The surface this binder covers, on a LytTR family DNA-binding domain-containing protein from Oenococcus oeni, is built mostly of strands and the loops between them. It presents an exposed tryptophan and phenylalanine, several smaller nonpolar side chains, and a scattering of polar and charged groups.

Target sequence: DLIMATIKDGALTLITNGQSYSTRQSLGWLLSRLNKNDFLQVHRSIIVNINSISELEPWFNHTYQLKLTNGMKVPVSCSFIKAVKKRLMM

Starting binder, a helical minibinder of 91 residues: SELERDARRLASYSIRAIERTIRDLEADNTPRTRRYARLAKAALRYRRRGGGKRDMRAVIREARKISEQELFNLAMYAADLEAKVREEENQ

Computed backbone of the complex, before any changes:
Amino acid sequence: DLIMATIKDGALTLITNGQSYSTRQSLGWLLSRLNKNDFLQVHRSIIVNINSISELEPWFNHTYQLKLTNGMKVPVSCSFIKAVKKRLMM
Amino acid sequence: SELERDARRLASYSIRAIERTIRDLEADNTPRTRRYARLAKAALRYRRRGGGKRDMRAVIREARKISEQELFNLAMYAADLEAKVREEENQ
């Protein structure tokens, strides 16, 4: 199962349990194929599987990062934090 | 390596975006964010001095003092500031 996806150097990087894959497809293409109930955009370049989120934690300067079940941490952009908090607190 | 790639990405942002990143890090002023600020300042020197190899080596040297995860996240933070700078310049 997909844990998260990010745009890196113009390529879409998909991260699953212990493996990563790259494709030339866009983030928008991926979003159109995913179940919107299971995935959440947290940064202009990052989407995450909601079921892979362990914790939303403070970072610096009133910003936040998400801790994922695979041990990764990803930043939450200020533009997305309100939507992220609403989705996780509901 | 991923660390060097992320360090180069951070150093590729505009001077204004890097300056704002430093401002935010120094406002926090913890041991962790002071380490981030040293990296960002190395990136600022690289940008201001025209992008030479010696200055990039200094960027990478500072980047090695933090984890790959921290560097990735810092670079993504700076990318947000870069996007905001670009939006302001288009207004």
């Amino acid at each position: 199962d997909l844990i998260m996806a990010t745009i890196k150097d113009g390529a879409l990087t998909l991260i699953t349990n212990g493996q990563s894959y790259s494709t030339r497809q866009s983030l928008g293409w991926l979003l159109s194929r995913l179940n919107k109930n299971d995935f959440l955009q947290v940064h202009r370049s990052i989407i995450v599987n909601i079921n892979s989120i362990s914790e939303l934690e403070p970072w610096f300067n009133h910003t936040y990062q998400l801790k994922l079940t695979n041990g990764m941490k990803v930043p939450v952009s200020c533009s997305f934090i309100k939507a992220v908090k609403k989705r996780l607190m509901m | 390596s991923e660390l060097e790639r992320d360090a180069r990405r951070l150093a590729s942002y505009s001077i204004r975006a890097i300056e704002r990143t430093i401002r935010d890090l120094e406002a926090d002023n913890t041991p962790r964010t002071r380490r981030y600020a040293r990296l960002a300042k190395a990136a600022l020197r690289y940008r201001r001095r025209g992008g030479g190899k010696r200055d990039m080596r200094a960027v990478i040297r500072e980047a090695r003092k933090i984890s790959e995860q921290e560097l990735f996240n810092l670079a993504m933070y700076a990318a947000d500031l870069e996007a905001k700078v670009r939006e302001e310049e288009n207004q």

Every structure described here is a computed model of the two proteins together, and every binding outcome is a prediction drawn from such models, with nothing measured.

In the starting complex, helix 5 of the binder lies across the target's H43, I46, W59 and P75. Helices 2 and 3 and the loop joining them gather around the target's F60 and N61, while helix 1 forms salt bridges with its K8 and D9. Each mutant is compared with the reference, the best design so far. Substitutions are always in the binder.

The first mutant carries Q69N, in helix 5, where the glutamine rests against the target's M72 and K73. Predicted binding is much stronger. The asparagine hydrogen-bonds to the backbone of target K73, and the binder's F72 gains a contact with target T6. Shortening the side chain by one methylene probably places the amide where it can meet the strand's backbone, a partner that moves less than a surface side chain. This mutant becomes the reference.

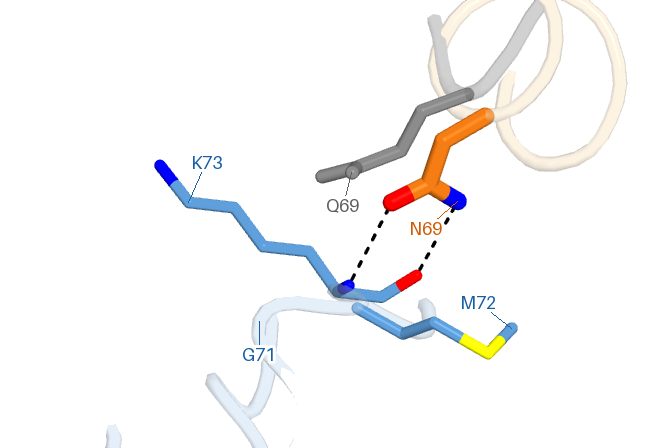
Q69N beside the target's G71, M72 and K73, with the old side chain in gray, the new one in orange and target residues in blue. The close-ups each come from a single predicted structure, whose polar contacts are dashed; the text goes by what most predictions agree on, which may be fewer bonds.

One turn along the helix, N73Q replaces an asparagine that touches the target's W59 and P75 and hydrogen-bonds to the backbone of its K73. Predicted affinity rises. The glutamine gives up that backbone bond but keeps both other contacts, lies against target K73 and V74, and hydrogen-bonds to target Q65. A longer side chain seems to fill this site more completely. N73Q joins Q69N in the reference.

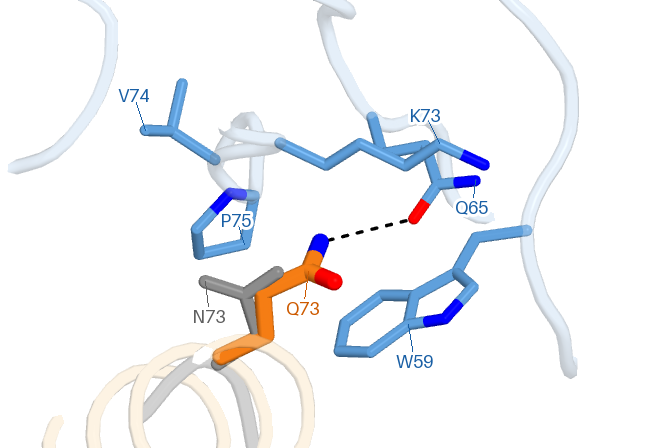
N73Q among the target's W59, Q65, K73, V74 and P75.

A79E puts an acid at a helix 5 position where alanine has no lasting contact with the target. The substitution is predicted to be neutral. The glutamate forms a salt bridge with target R44, hydrogen-bonds to S45 and touches H43, while the binder's R9 loses its contacts with target K8 and D9. The gains and losses may cancel, and an exposed ion pair often yields little because both partners must shed water. The reference is unchanged.

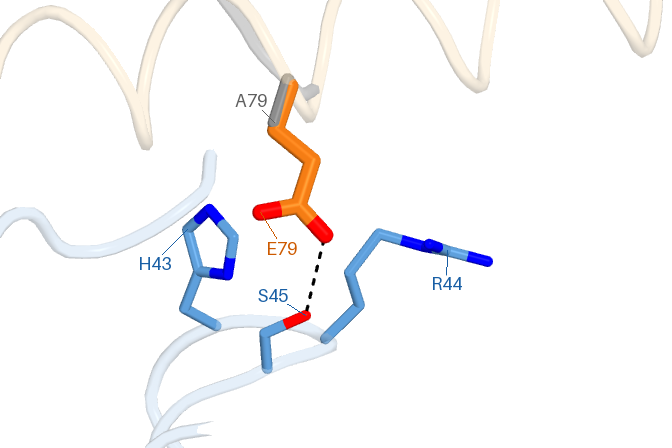
A79E with the target's H43, R44 and S45.

In helix 2, A27K replaces another alanine that makes no steady contact. Predicted affinity holds level. The lysine only grazes target N61, and the binder's D24 loses its hydrogen bond and packing with that residue. The long side chain apparently finds little to hold, and the substitution is set aside.

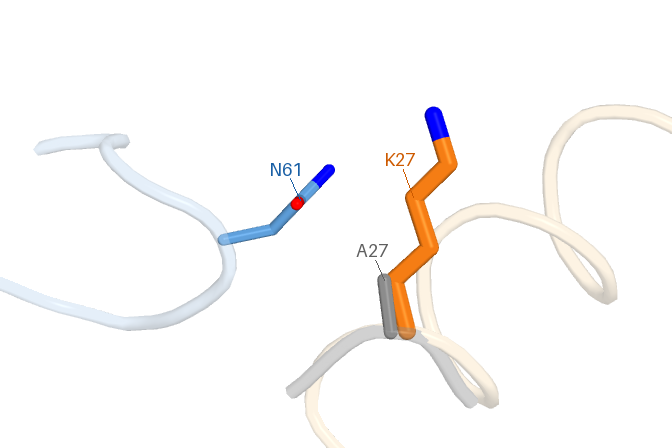
A27K near the target's N61.

A83L enlarges a helix 5 alanine that sits against target R44. Predicted binding is weaker. The leucine touches the same arginine and gains no other partner. A branched, nonpolar group may sit poorly beside this charged loop residue, although the contacts reveal no clear cause. Alanine stays.

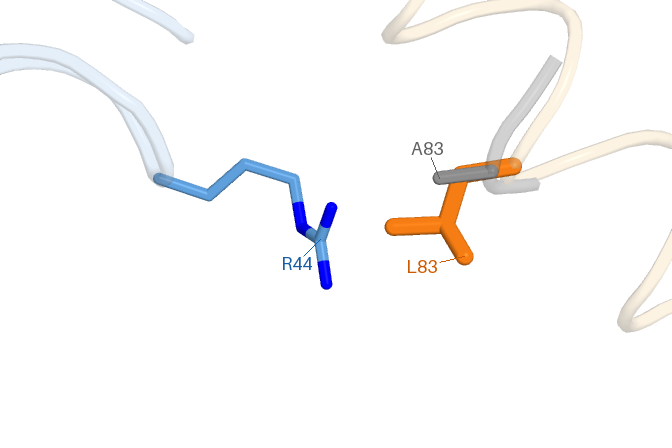
A83L next to the target's R44.

E68A removes a charge from helix 5, at a glutamate with no regular partner on the target. The change is predicted to be harmless. The alanine makes no steady contact either, so the position probably contributes little to the interface. The reference keeps its glutamate.

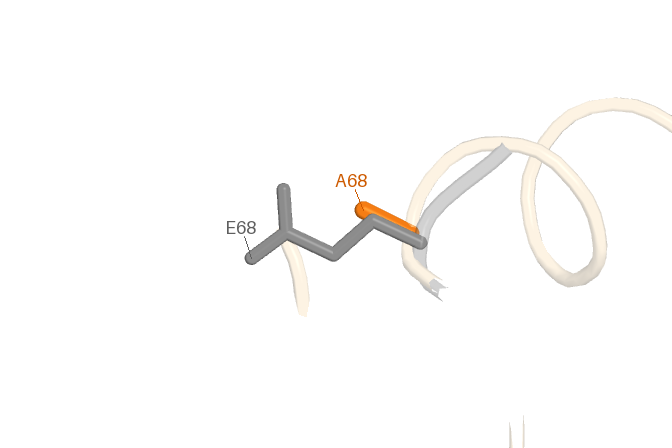
E68A, with no target residue close enough to be drawn.

R49N exchanges a helix 3 arginine, also without a steady target contact, for a smaller, uncharged residue. Predicted binding is essentially unchanged. The asparagine likewise stays clear of the target, which presumably explains why the lost charge goes unnoticed. It is not carried forward.

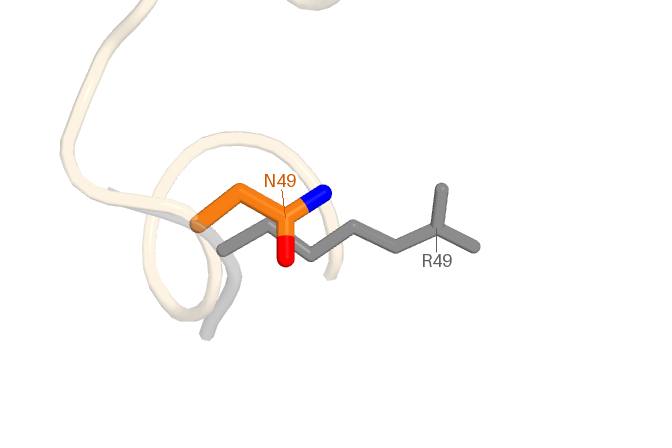
R49N, shown with no target residue within range.

D28M alters the loop between helices 2 and 3, where the aspartate lies against target F60. Predicted affinity falls sharply. The methionine touches both F60 and N61, and the binder's F72 picks up target V74, so the contacts do not account for the loss. One possibility is that the short, polar aspartate helps to shape the loop in a way that methionine cannot. A nearby aromatic ring evidently does not guarantee that a greasier residue will do better. The aspartate is retained.

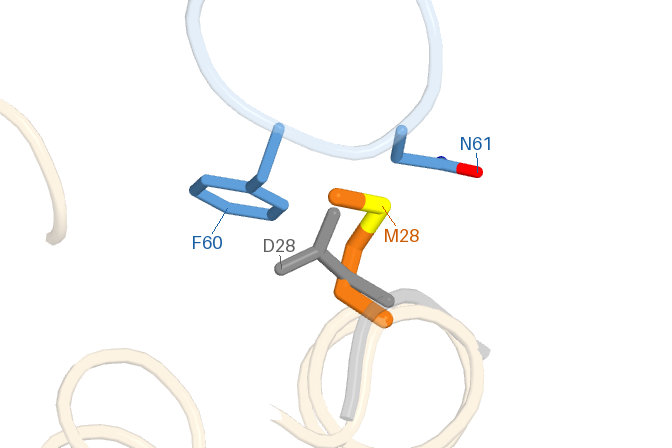
D28M against the target's F60 and N61.

The next mutant combines E2V in helix 1 with R32K, T33E and Y36F in helix 3. In the reference, the binder's E2 forms a salt bridge with target K8, R32 brushes target W59 and F60, T33 rests on F60, and Y36 has no steady contact. Together the substitutions are predicted to diminish binding. The valine barely reaches K8, the lysine has no steady partner, the glutamate lies on F60, and the phenylalanine skims W59. Elsewhere, the binder's D28 gains a hydrogen bond to the backbone of target N61, and its F72 trades target K8 for V74. The lost salt bridge or the charge placed against an aromatic ring could be responsible, but no single substitution can be blamed. None is kept.

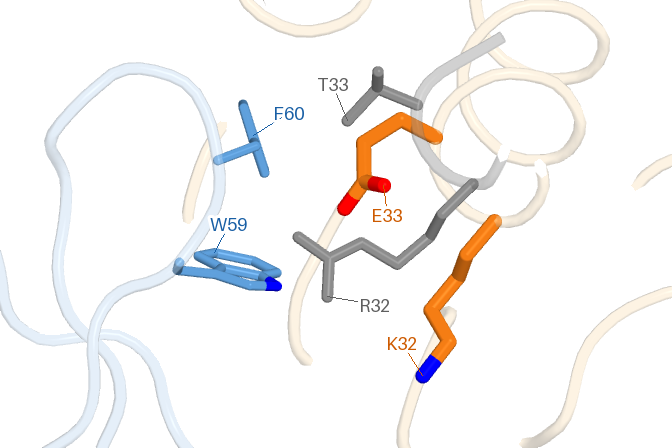
T33E and R32K beside the target's W59 and F60.

Q73M returns to the helix 5 glutamine that contacts the target's W59, K73, V74 and P75 and hydrogen-bonds to its Q65. The exchange is predicted to be neutral. Methionine touches all the same residues without making the hydrogen bond. Since glutamine and methionine perform alike, and glutamine outperforms asparagine, reach and packing probably matter more here than the amide does. Glutamine remains in the reference.

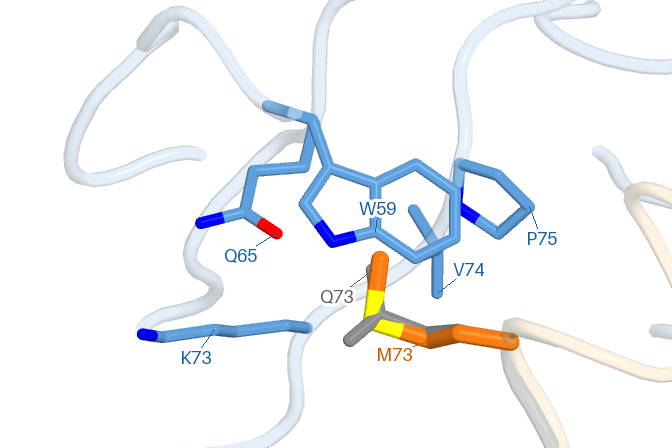
Q73M surrounded by the target's W59, Q65, K73, V74 and P75.

Another combination brings together L25V and A27K in helix 2 with L71A and A79E in helix 5. Of the original residues, only L25 has a steady contact, with target F60. The set is predicted to boost binding. The valine still lies on F60, the lysine settles against target N61, the alanine stays off the target, and the glutamate again bonds to target R44 and S45. The binder's D28 now touches N61 and hydrogen-bonds to its backbone, and its Y36 hydrogen-bonds to target W59. Meanwhile, binder D24 loses its earlier contacts with N61, and binder M76 leaves target K8.

A27K and A79E are each neutral alone, so the gain may come from the two smaller nonpolar residues letting the helices settle differently, or from the substitutions acting together. These mutants cannot separate the possibilities. All four substitutions enter the reference.

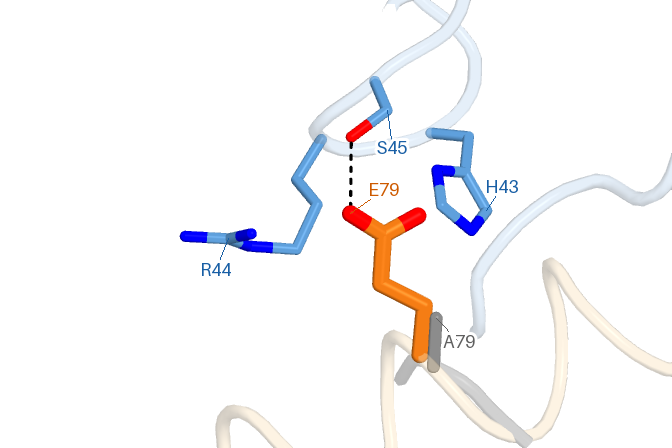
A79E, one of the substitutions in this mutant, with the target's H43, R44 and S45.

R32E reverses the charge of a helix 3 arginine that now lies on target W59 and hydrogen-bonds to its backbone. Predicted affinity stays about the same. The glutamate makes its own hydrogen bond to W59, while the binder's Y36 loses its bond to that residue and gains contact with target F60. This cluster seems able to rearrange around either charge. The arginine is kept.

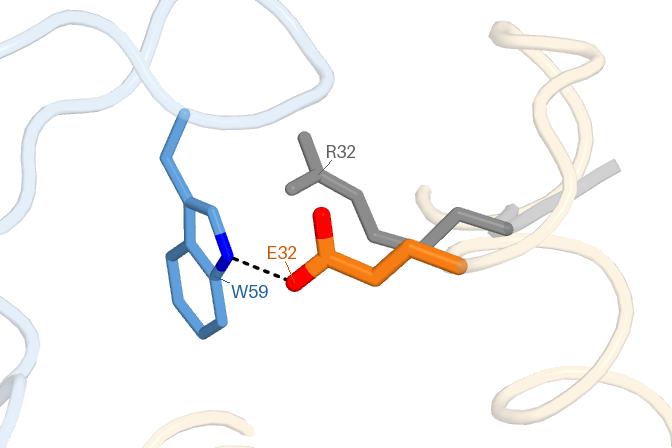
R32E next to the target's W59.

L74I swaps a helix 5 leucine, which only just reaches target W59, for its isomer. The substitution is predicted to be harmless. Isoleucine sits more fully against the tryptophan, but the extra contact is presumably too modest to matter. The reference stands.

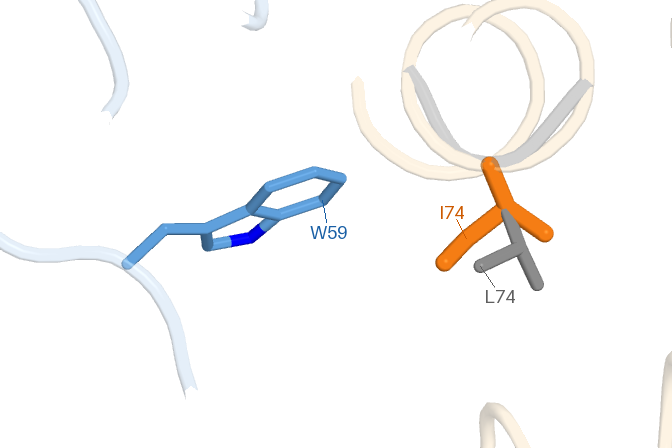
L74I alongside the target's W59.

K27Q removes the charge from the helix 2 lysine resting on target N61. Predicted binding is neither stronger nor weaker. Glutamine makes the same contact, which suggests that the positive charge is dispensable. Lysine stays in place.

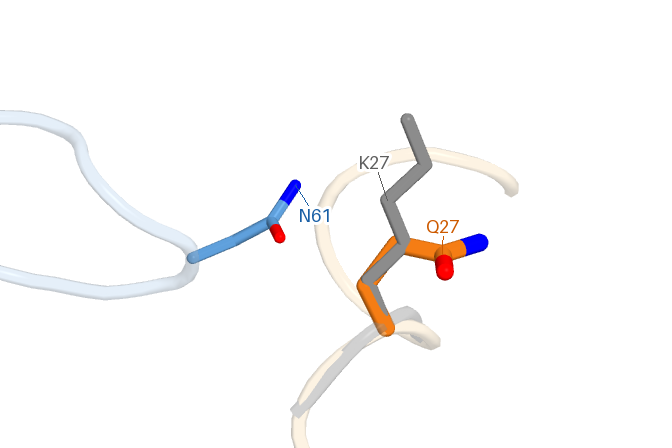
K27Q against the target's N61.

M76A trims a helix 5 methionine that contacts the target's H43, S45 and I46 and hydrogen-bonds to H43 through its own backbone. Predicted affinity is little changed. The alanine preserves the backbone bond and touches target H43 and P75. The binder's Y36, F72 and E79 gain contacts with target F60, T6 and H43 respectively, while its R9 loses the salt bridge to target D9. The surviving backbone bond and the adjustments nearby may make up for the missing side chain. The reference retains methionine.

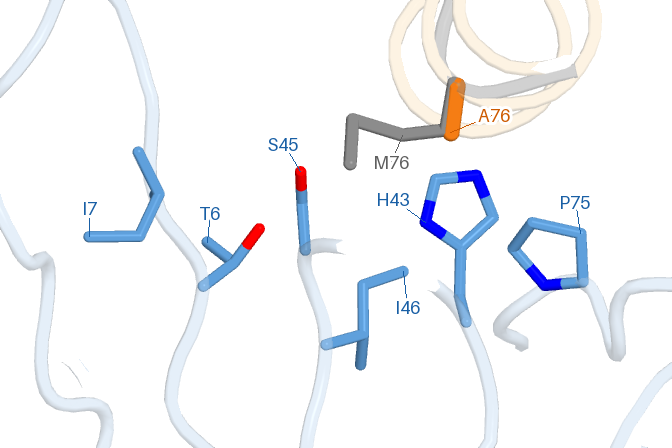
M76A with the target's T6, I7, H43, S45, I46 and P75.

A83W places a large aromatic residue at the helix 5 alanine that touches target R44. It is predicted to be neutral. The tryptophan also lies against R44, so bulk alone is unlikely to explain the earlier result with leucine. A flat ring may suit arginine better than a branched chain does, though the two mutants are made on different references. The substitution is not adopted.

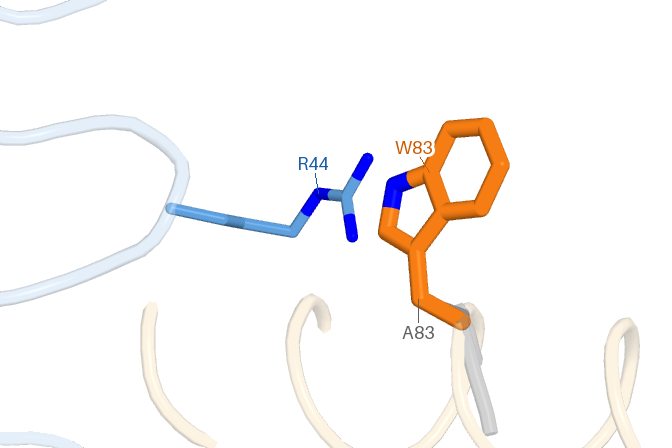
A83W beside the target's R44.

The best design overall carries L25V, A27K, Q69N, L71A, N73Q and A79E. Its predicted binding is much stronger than that of the starting binder, and its interface is modelled with confidence.

Final binder: SELERDARRLASYSIRAIERTIRDVEKDNTPRTRRYARLAKAALRYRRRGGGKRDMRAVIREARKISENEAFQLAMYAEDLEAKVREEENQ

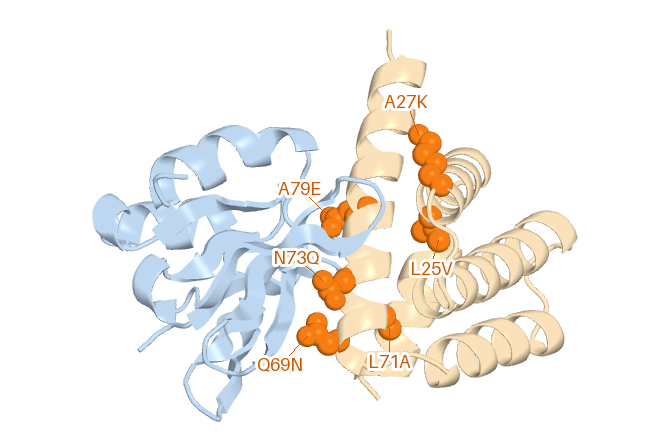
The whole final complex, with the target in pale blue, the binder in pale orange and the side chains that differ from the start as orange spheres.

For this target, the predictions favor a helix that fits closely along the strand containing its K73, V74 and P75. The clearest single gains come from a short amide at binder position 69, able to hydrogen-bond to the target backbone, and a longer side chain, glutamine or methionine, at position 73. On the same helix, binder F72 covers target I46, Y77 covers target W59 and F60, and D80 hydrogen-bonds to target H43 and S77, although none of these three is tested by substitution. Around the target's F60 and N61, the models favor keeping aspartate at binder position 28, with V25 and T33 against the aromatic ring. Acidic residues complement the target's K8 and R44, though the salt bridge to R44 brings no predicted gain alone.

Binder positions 27, 32, 49, 68, 74 and 76 tolerate the alternatives tried. The changes to avoid are methionine at 28, leucine at 83, and the combination of E2V, R32K, T33E and Y36F. Additional contacts alone are an unreliable guide to predicted affinity on this surface, where the length and placement of a side chain appear to count for more.